# Side-chain changes in a minibinder against Glutathione S-transferase Mu 1

Target, Glutathione S-transferase Mu 1: MPMILGYWDIRGLAHAIRLLLEYTDSSYEEKKYTMGDAPDYDRSQWLNEKFKLGLDFPNLPYLIDGAHKITQSNAILCYIARKHNLCGETEEEKIRVDILENQTMDNHMQLGMICYNPEFEKLKPKYLEELPEKLKLYSEFLGKRPWFAGNKITFVDFLVYDVLDLHRIFEPKCLDAFPNLKDFISRFEGLEKISAYMKSSRFLPRPVFSKMAVWGNK

Starting minibinder: ESFFELLVKNAHNVPKLREIVRKYARENKSKEFQQLAAHYMLLVDALARGEIDEQQFREEVLVFFTEV

Predicted structure:
Amino acid sequence: MPMILGYWDIRGLAHAIRLLLEYTDSSYEEKKYTMGDAPDYDRSQWLNEKFKLGLDFPNLPYLIDGAHKITQSNAILCYIARKHNLCGETEEEKIRVDILENQTMDNHMQLGMICYNPEFEKLKPKYLEELPEKLKLYSEFLGKRPWFAGNKITFVDFLVYDVLDLHRIFEPKCLDAFPNLKDFISRFEGLEKISAYMKSSRFLPRPVFSKMAVWGNK
Amino acid sequence: ESFFELLVKNAHNVPKLREIVRKYARENKSKEFQQLAAHYMLLVDALARGEIDEQQFREEVLVFFTEV
Repeated sequence: MPMILGYWDIRGLAHAIRLLLEYTDSSYEEKKYTMGDAPDYDRSQWLNEKFKLGLDFPNLPYLIDGAHKITQSNAILCYIARKHNLCGETEEEKIRVDILENQTMDNHMQLGMICYNPEFEKLKPKYLEELPEKLKLYSEFLGKRPWFAGNKITFVDFLVYDVLDLHRIFEPKCLDAFPNLKDFISRFEGLEKISAYMKSSRFLPRPVFSKMAVWGNK
Repeated sequence: ESFFELLVKNAHNVPKLREIVRKYARENKSKEFQQLAAHYMLLVDALARGEIDEQQFREEVLVFFTEV
């Protein structure tokens, strides 16, 4: 039986999950929910099912794998990663995985906060002013490593890739000062399964955010 | 204080919520914001009619923090 990934018909929090499922050659299907148009932004497709799926903490995204019914996007990633030994092996690698799992969520949400904010245009200049320092920390953390946890790819490389790519869409030249981050993106996109997925009709890079967003809704 | 923080802070005060949404709608002319202002006014109306309570209102205002 294939796993079922449930989420909106957008990139959002599912992008890293979709990339990881494809990389691991996992058998999965998607249940995609569609939000209604402004001004209602009707969520009834999801809300009508929300409490009927047997989720302990009902939310999107969810993953259903037989008896395992999982919410929280990072928990879903960890679940898939454990099945494929993509969680780091040494204590040092595991510490780096833990840091980045949390750091990437923070940075994803920081972008979302301005992109959903009605005052987006007023907030954008300060966000762009602060962005190089955020990216510098990722560049320094990667250093000369091929992957963020070390010599082997882990699930947090999918999260970091997603965050960096989001910022590339948001501000196309933002990585110009960080050659090792550009190399990392090329290395990730050059993975056979990722490259194939990105060329497939299943690939869903946009919209980045929901219809309710001021930026990234298309 | 952000728009979202103002709405959450004032969930007990429907007249104030209407004032906040109307002010932002007057000051921000983009199509995207006008659609959002209409959405938040529908939520305020639902709160005023008792169709949702203050906690449900706060949850709907902050939905992007939980489902995006």

All structures and binding outcomes here are computed predictions, so experiments might show something different.

## Mutant 1: p.Glu67His

Does p.Glu67His do anything to binding at all?

Prediction: Yes, it weakens it relative to the starting design.

Binder Glu67, in helix 4, forms a salt bridge with Arg43 in a target loop. Histidine has no negative charge to offer that arginine, and the mutant cannot be placed on the target with confidence. Losing the charge pair is a plausible cause. The starting design stays.

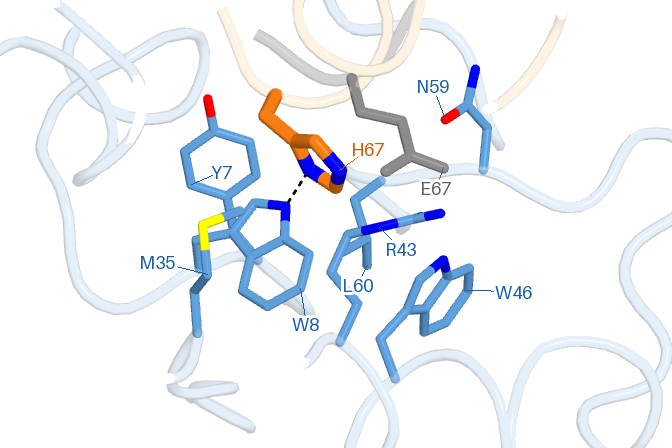
The p.Glu67His site, with the old side chain in gray, the new one in orange and target residues, including Arg43, Trp46 and Asn59, in blue. Each close-up shows one of several predicted models, with close polar atoms joined by dashes; only those that persist from model to model count as bonds in the text.

## Mutant 2: p.Val68Met

What is your verdict on p.Val68Met: a help, a hindrance, or neither for binding the target?

Prediction: A help.

Val68, the binder's last residue, rests against target Tyr116. Methionine instead reaches target Met109 and Phe209, while its backbone hydrogen-bonds to target Tyr7. Binder Glu67 also gains a hydrogen bond to target Trp46. The longer, flexible side chain probably fills hydrophobic space that valine cannot reach. This mutant becomes the best design so far.

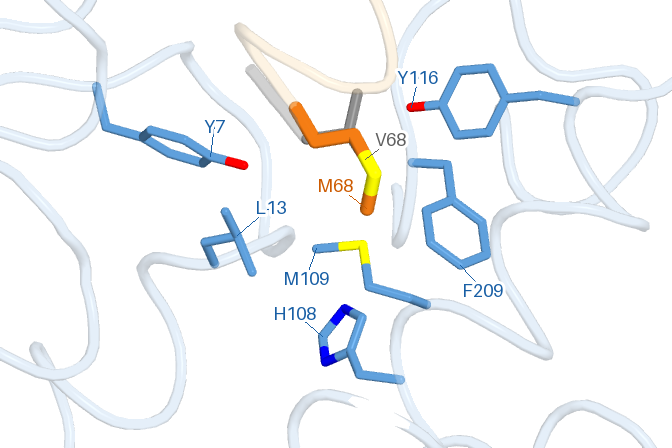
The p.Val68Met change among target Tyr7, Met109, Tyr116 and Phe209.

## Mutant 3: p.Glu60Arg

If p.Glu60Arg is made, would you call the result a stronger or weaker binder?

Prediction: Weaker.

Binder Glu60, in helix 4, also forms a salt bridge with target Arg43. Arginine reverses the charge, which likely turns attraction into repulsion, although the modelled complex is too uncertain to show new contacts. Glu60 is kept.

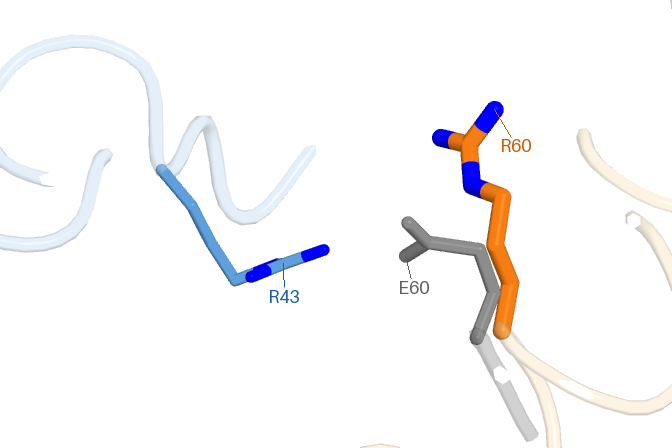
The p.Glu60Arg change beside target Arg43.

## Mutant 4: p.Phe4Tyr

Will p.Phe4Tyr let the binder engage the target more strongly?

Prediction: No, about as strongly.

In binder helix 1, Phe4 lies against target Tyr116, Asn117 and Pro118. Tyrosine still touches Tyr116 and Pro118 and adds a hydrogen bond to the Tyr116 backbone, but loses the Asn117 contact. The new bond may only repay the cost of taking a hydroxyl out of water. Phe4 stays.

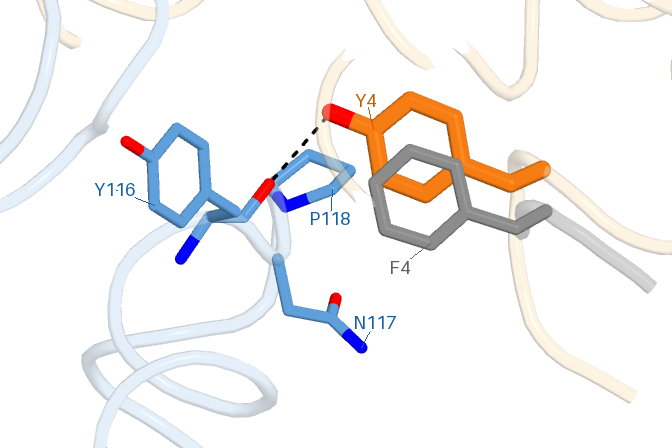
The p.Phe4Tyr change with target Tyr116, Asn117 and Pro118.

## Mutant 5: p.Leu36Val

Can you tell whether p.Leu36Val improves the affinity of this binder for the target?

Prediction: No, affinity is steady.

Leu36, in binder helix 3, sits against target Tyr41 and Met212. The shorter valine only grazes them, which suggests that close packing here contributes little. The change is not carried forward.

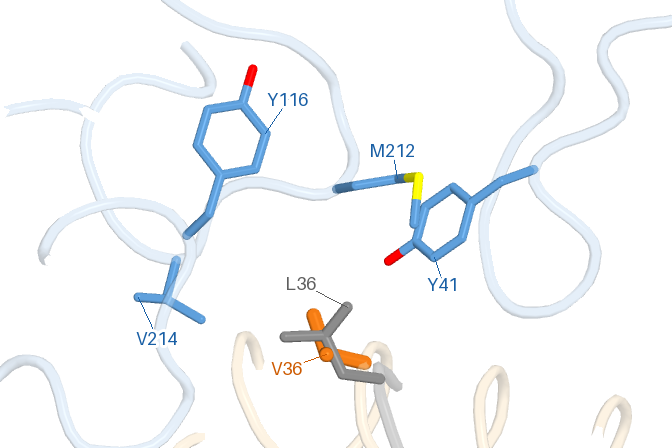
The p.Leu36Val change with target Tyr41, Tyr116, Met212 and Val214.

## Mutant 6: p.Phe33Ser

Does p.Phe33Ser have any effect on binding?

Prediction: Yes, it strengthens it greatly.

Phe33, in binder helix 3, leans on Pro118 in a target loop. Serine keeps that contact and adds a hydrogen bond to the proline's backbone. Elsewhere, binder Asn28 meets target Glu119 and binder Phe65 meets target Met109, while binder Glu67 loses its bond to target Trp46. A small polar side chain may let the loop settle closer than a bulky ring allows. Ser33 joins Met68 in the best design so far.

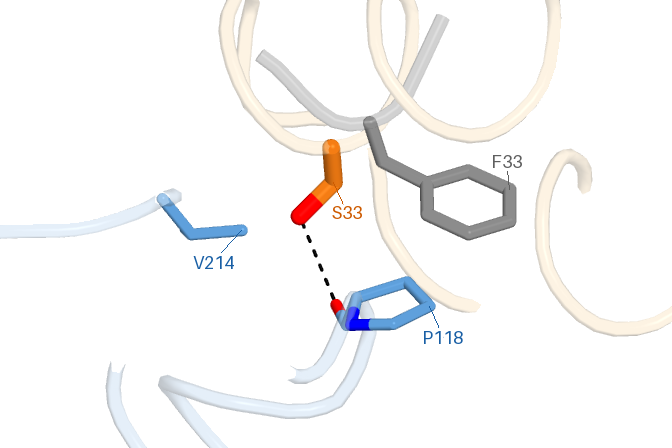
The p.Phe33Ser change near target Pro118 and Val214.

## Mutant 7: p.Phe3Glu

Is p.Phe3Glu a help, a hindrance, or neither for binding the target?

Prediction: A major hindrance.

Phe3, in binder helix 1, also contacts target Pro118, and aromatic rings generally pair well with proline. With glutamate, no reliable bound arrangement emerges. The likely problem is that a charged group replaces a nonpolar contact. Phe3 is retained.

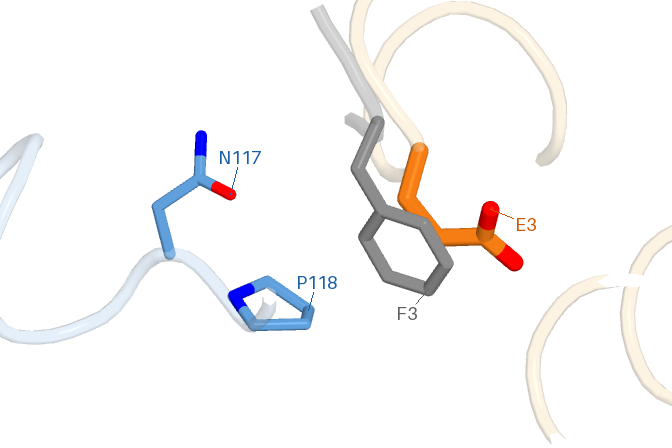
The p.Phe3Glu change beside target Asn117 and Pro118.

## Mutant 8: p.Met68Tyr

With p.Met68Tyr, would you expect a stronger or weaker binder?

Prediction: Weaker.

At the binder's tip, tyrosine preserves the backbone hydrogen bond to target Tyr7. It touches target Leu13, His108, Met109, Tyr116 and Phe209, and hydrogen-bonds to the side chain and backbone of His108. Farther away, binder Phe4 and Tyr24 gain contact with target Pro118, but binder Asn28 loses it, and both Tyr24 and Asn28 leave target Glu119.

The rich local contacts do not explain the result. Burying the hydroxyl, or shifting the rest of the binder, may cost more than they return. Met68 stays.

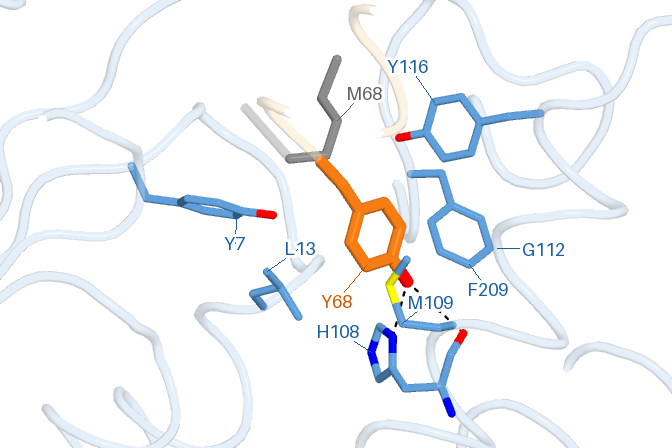
The p.Met68Tyr change among target Tyr7, Leu13, His108, Met109, Tyr116 and Phe209.

## Mutant 9: p.Ala38Leu

Will p.Ala38Leu make the binder hold the target more strongly?

Prediction: No, much less strongly.

Ala38, in binder helix 3, only brushes target Pro39. Leucine makes fuller contact there, but binder Leu42 loses target Asp40 and binder Phe65 loses target Met109. The larger side chain may act as a wedge that disturbs the fit elsewhere. Ala38 is kept.

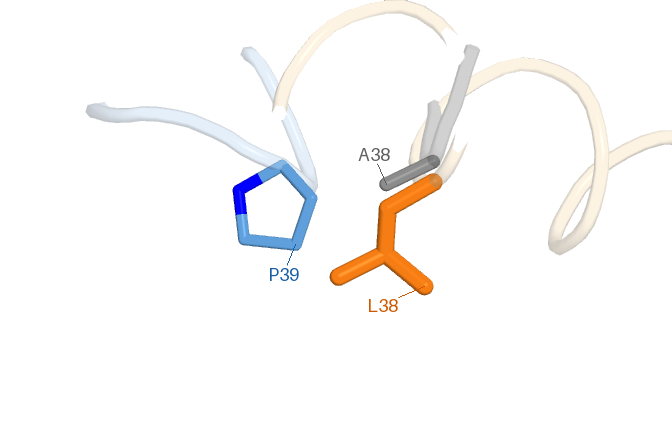
The p.Ala38Leu change next to target Pro39.

## Mutant 10: p.Ala37Leu

Would you say that p.Ala37Leu improves affinity for the target?

Prediction: Yes, affinity improves greatly.

Ala37, also in binder helix 3, has no consistent contact with the target. Leucine reaches target Pro118, although binder Phe65 loses its contact with target Met109. The added nonpolar bulk probably fills a gap beside the proline. Neighbouring helix positions point about 100 degrees apart, which helps explain why the same substitution fares so differently at 37 and 38. The best design so far now carries Ser33, Leu37 and Met68.

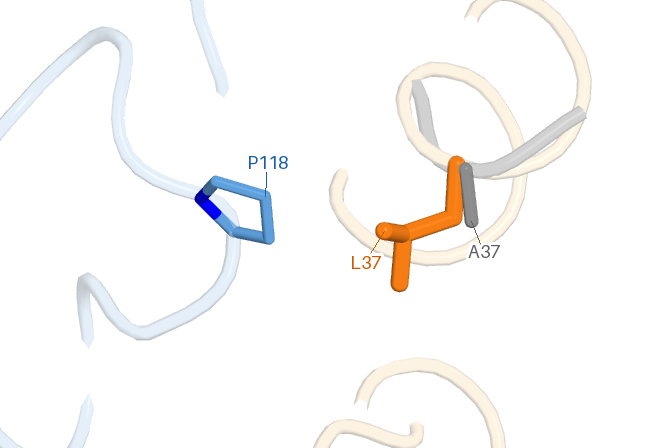
The p.Ala37Leu change next to target Pro118.

## Mutant 11: p.Phe64Met

Does p.Phe64Met alter binding at all?

Prediction: Not really, it is neutral.

Phe64, in binder helix 4, lies against Met113 and Tyr116 on a target helix. Methionine keeps only Tyr116, while binder Glu67 gains a salt bridge with target Lys50. The loss and the gain may offset each other. Phe64 remains.

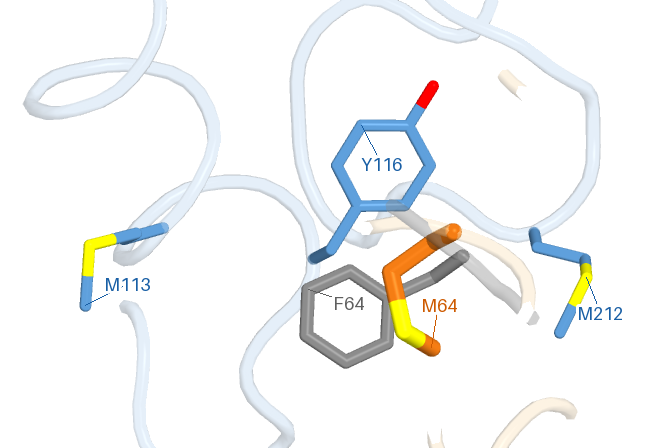
The p.Phe64Met change with target Met113, Tyr116 and Met212.

## Mutant 12: p.Glu32Tyr

How would you judge p.Glu32Tyr for binding: a help, a hindrance, or neither?

Prediction: Neither, really.

Glu32, in binder helix 3, touches target Val214. Tyrosine does too, and extends to target Asn217. This loop near the end of the target chain seems to accept either an acid or an aromatic ring, with no clear reward for extra contact. Glu32 stays.

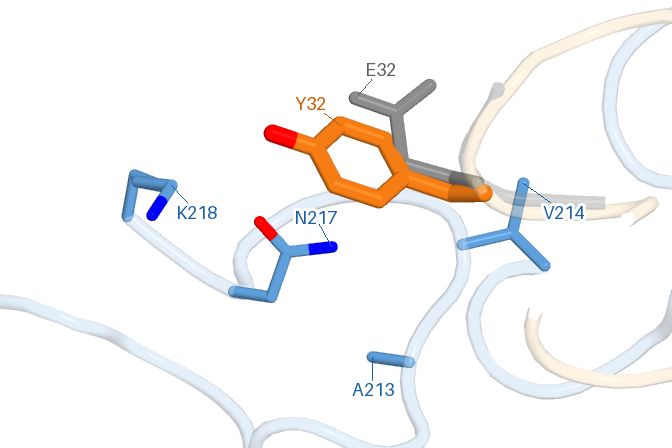
The p.Glu32Tyr change with target Ala213, Val214, Asn217 and Lys218.

## Mutant 13: p.Leu37His

If p.Leu37His is made, is the result a stronger or weaker binder?

Prediction: Far weaker.

Histidine in binder helix 3 still touches target Pro118, as leucine does, but binder Ser33 no longer nestles against that proline. A flat, polar ring is probably a poor match for a space that suits an aliphatic side chain, and it may unsettle the serine one turn away. Leu37 is retained.

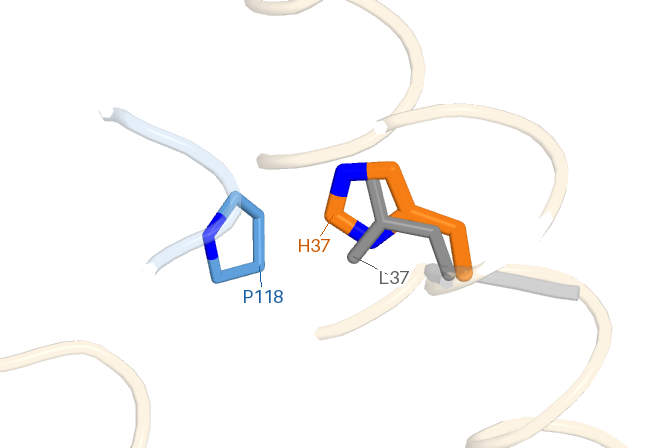
The p.Leu37His change beside target Pro118.

## Mutant 14: p.Leu36Ile

Will the binder engage the target more strongly with p.Leu36Ile?

Prediction: No, about as strongly.

In the best design so far, Leu36 of helix 3 contacts target Pro118 and Met212. Isoleucine keeps both and adds target Tyr41. Together with the valine mutant, this suggests that the position tolerates aliphatic side chains of different shapes. Leu36 stays.

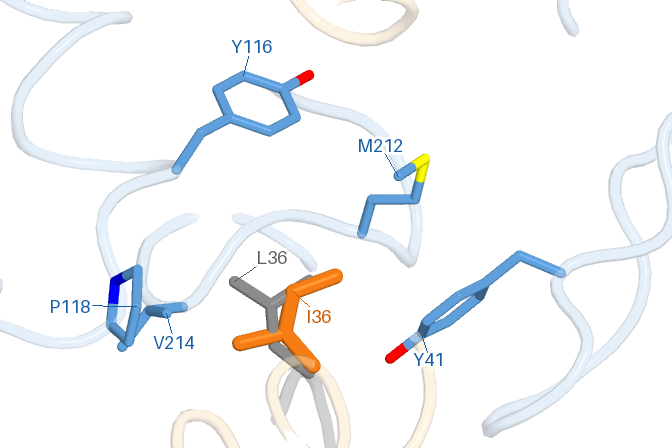
The p.Leu36Ile change among target Tyr41, Pro118 and Met212.

## Mutant 15: p.Met68Phe

Could you say whether p.Met68Phe improves this binder's affinity?

Prediction: No, affinity holds steady.

The binder's terminal Met68 now lies against target Met109, Gly112 and Tyr116, with its backbone bonded to target Tyr7. Phenylalanine keeps all of these and adds target Leu13, His108 and Phe209, to no clear benefit. Since a ring appears to fit, the hydroxyl may be tyrosine's drawback, though that mutant also lacks binder Leu37 and so is an imperfect comparison. Met68 is kept.

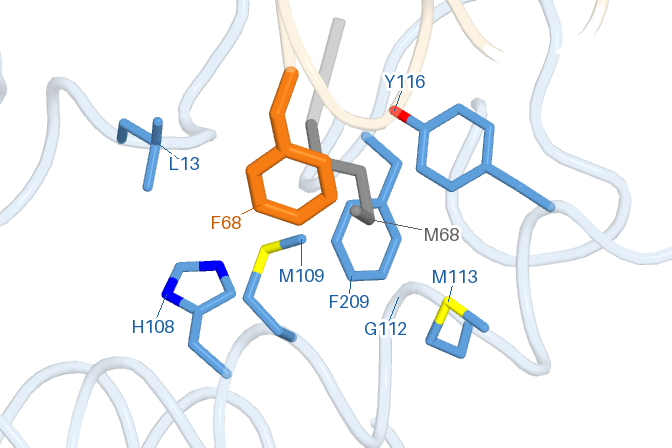
The p.Met68Phe change among target Leu13, His108, Met109, Gly112, Tyr116 and Phe209.

## Mutant 16: p.His39Val

Does p.His39Val make any difference to binding?

Prediction: Yes, it weakens it sharply.

His39, in binder helix 3, hydrogen-bonds to the backbone of target Pro39 and rests against both that proline and target Tyr41. Valine, whose side chain cannot hydrogen-bond, keeps only Tyr41. Binder Leu42 also loses target Pro39 and Asp40, and binder Phe64 loses target Met113. The histidine therefore seems to anchor the helix to this loop. His39 stays.

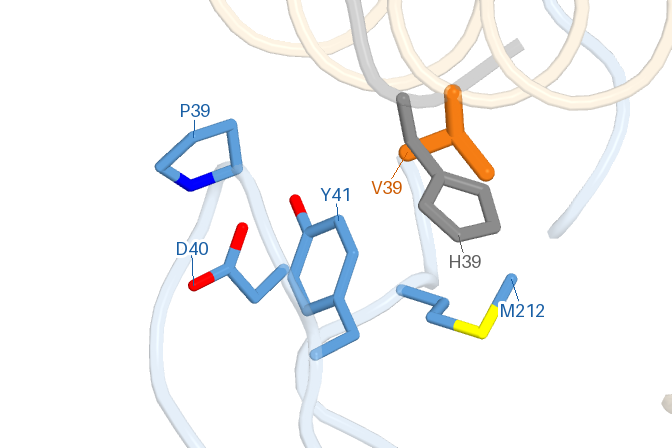
The p.His39Val change with target Pro39, Asp40, Tyr41 and Met212.

## Mutant 17: p.Glu27Tyr

What is your verdict on p.Glu27Tyr: does it help binding, hinder it, or neither?

Prediction: Neither, really.

Glu27, in binder helix 2, makes a salt bridge and a backbone hydrogen bond with target Lys122, but also sits near the like charge of target Glu119. Tyrosine has no lasting target contact. Removing an attraction and a repulsion together may leave the balance unchanged. Glu27 remains.

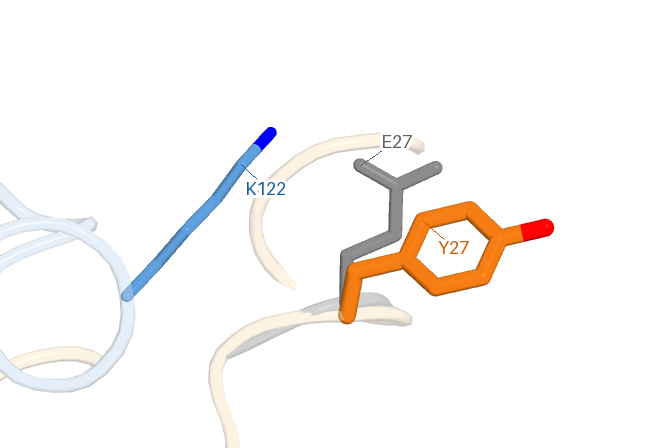
The p.Glu27Tyr change near target Lys122.

## The final design: p.Phe33Ser/p.Ala37Leu/p.Val68Met

The best design overall is mutant 10, which has a confidently modelled interface and is predicted to bind far better than the starting design.

Final sequence: ESFFELLVKNAHNVPKLREIVRKYARENKSKESQQLLAHYMLLVDALARGEIDEQQFREEVLVFFTEM

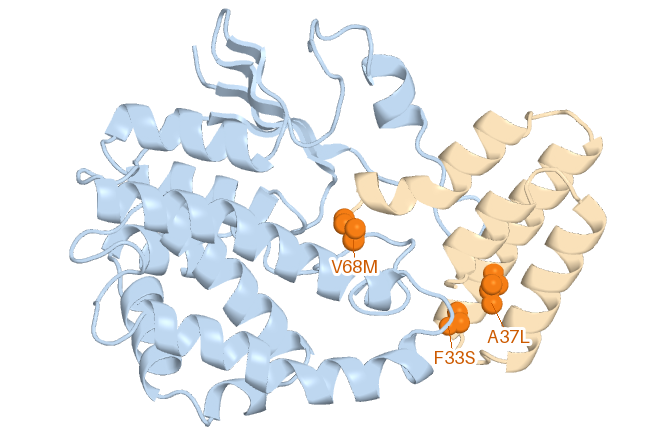
The whole final complex, with the target in pale blue, the binder in pale orange and the side chains from p.Phe33Ser/p.Ala37Leu/p.Val68Met as orange spheres.

## What this target wants from a binder

The predictions favor a close fit around target Pro118: an aromatic ring at binder position 3, a small hydrogen-bonding side chain at 33 and an aliphatic one at 37. At target Pro39, they favor a hydrogen-bonding histidine at binder position 39 beside a small residue at 38.

Acidic side chains are favored at binder positions 60 and 67, apparently for target Arg43, although only Glu60 keeps that salt bridge in the final complex. Binder position 68 does best with a large nonpolar side chain, methionine or phenylalanine, near target Met109, and with its backbone bonded to target Tyr7. Binder positions 4, 27, 32, 36 and 64 tolerate the alternatives tried.

In the binder, the predictions argue against an acid at 3, histidine at 37, added bulk at 38, valine at 39, tyrosine at 68 and removing the acid at 60 or 67. They favor matching each side chain's size and polarity to its site over simply adding contacts.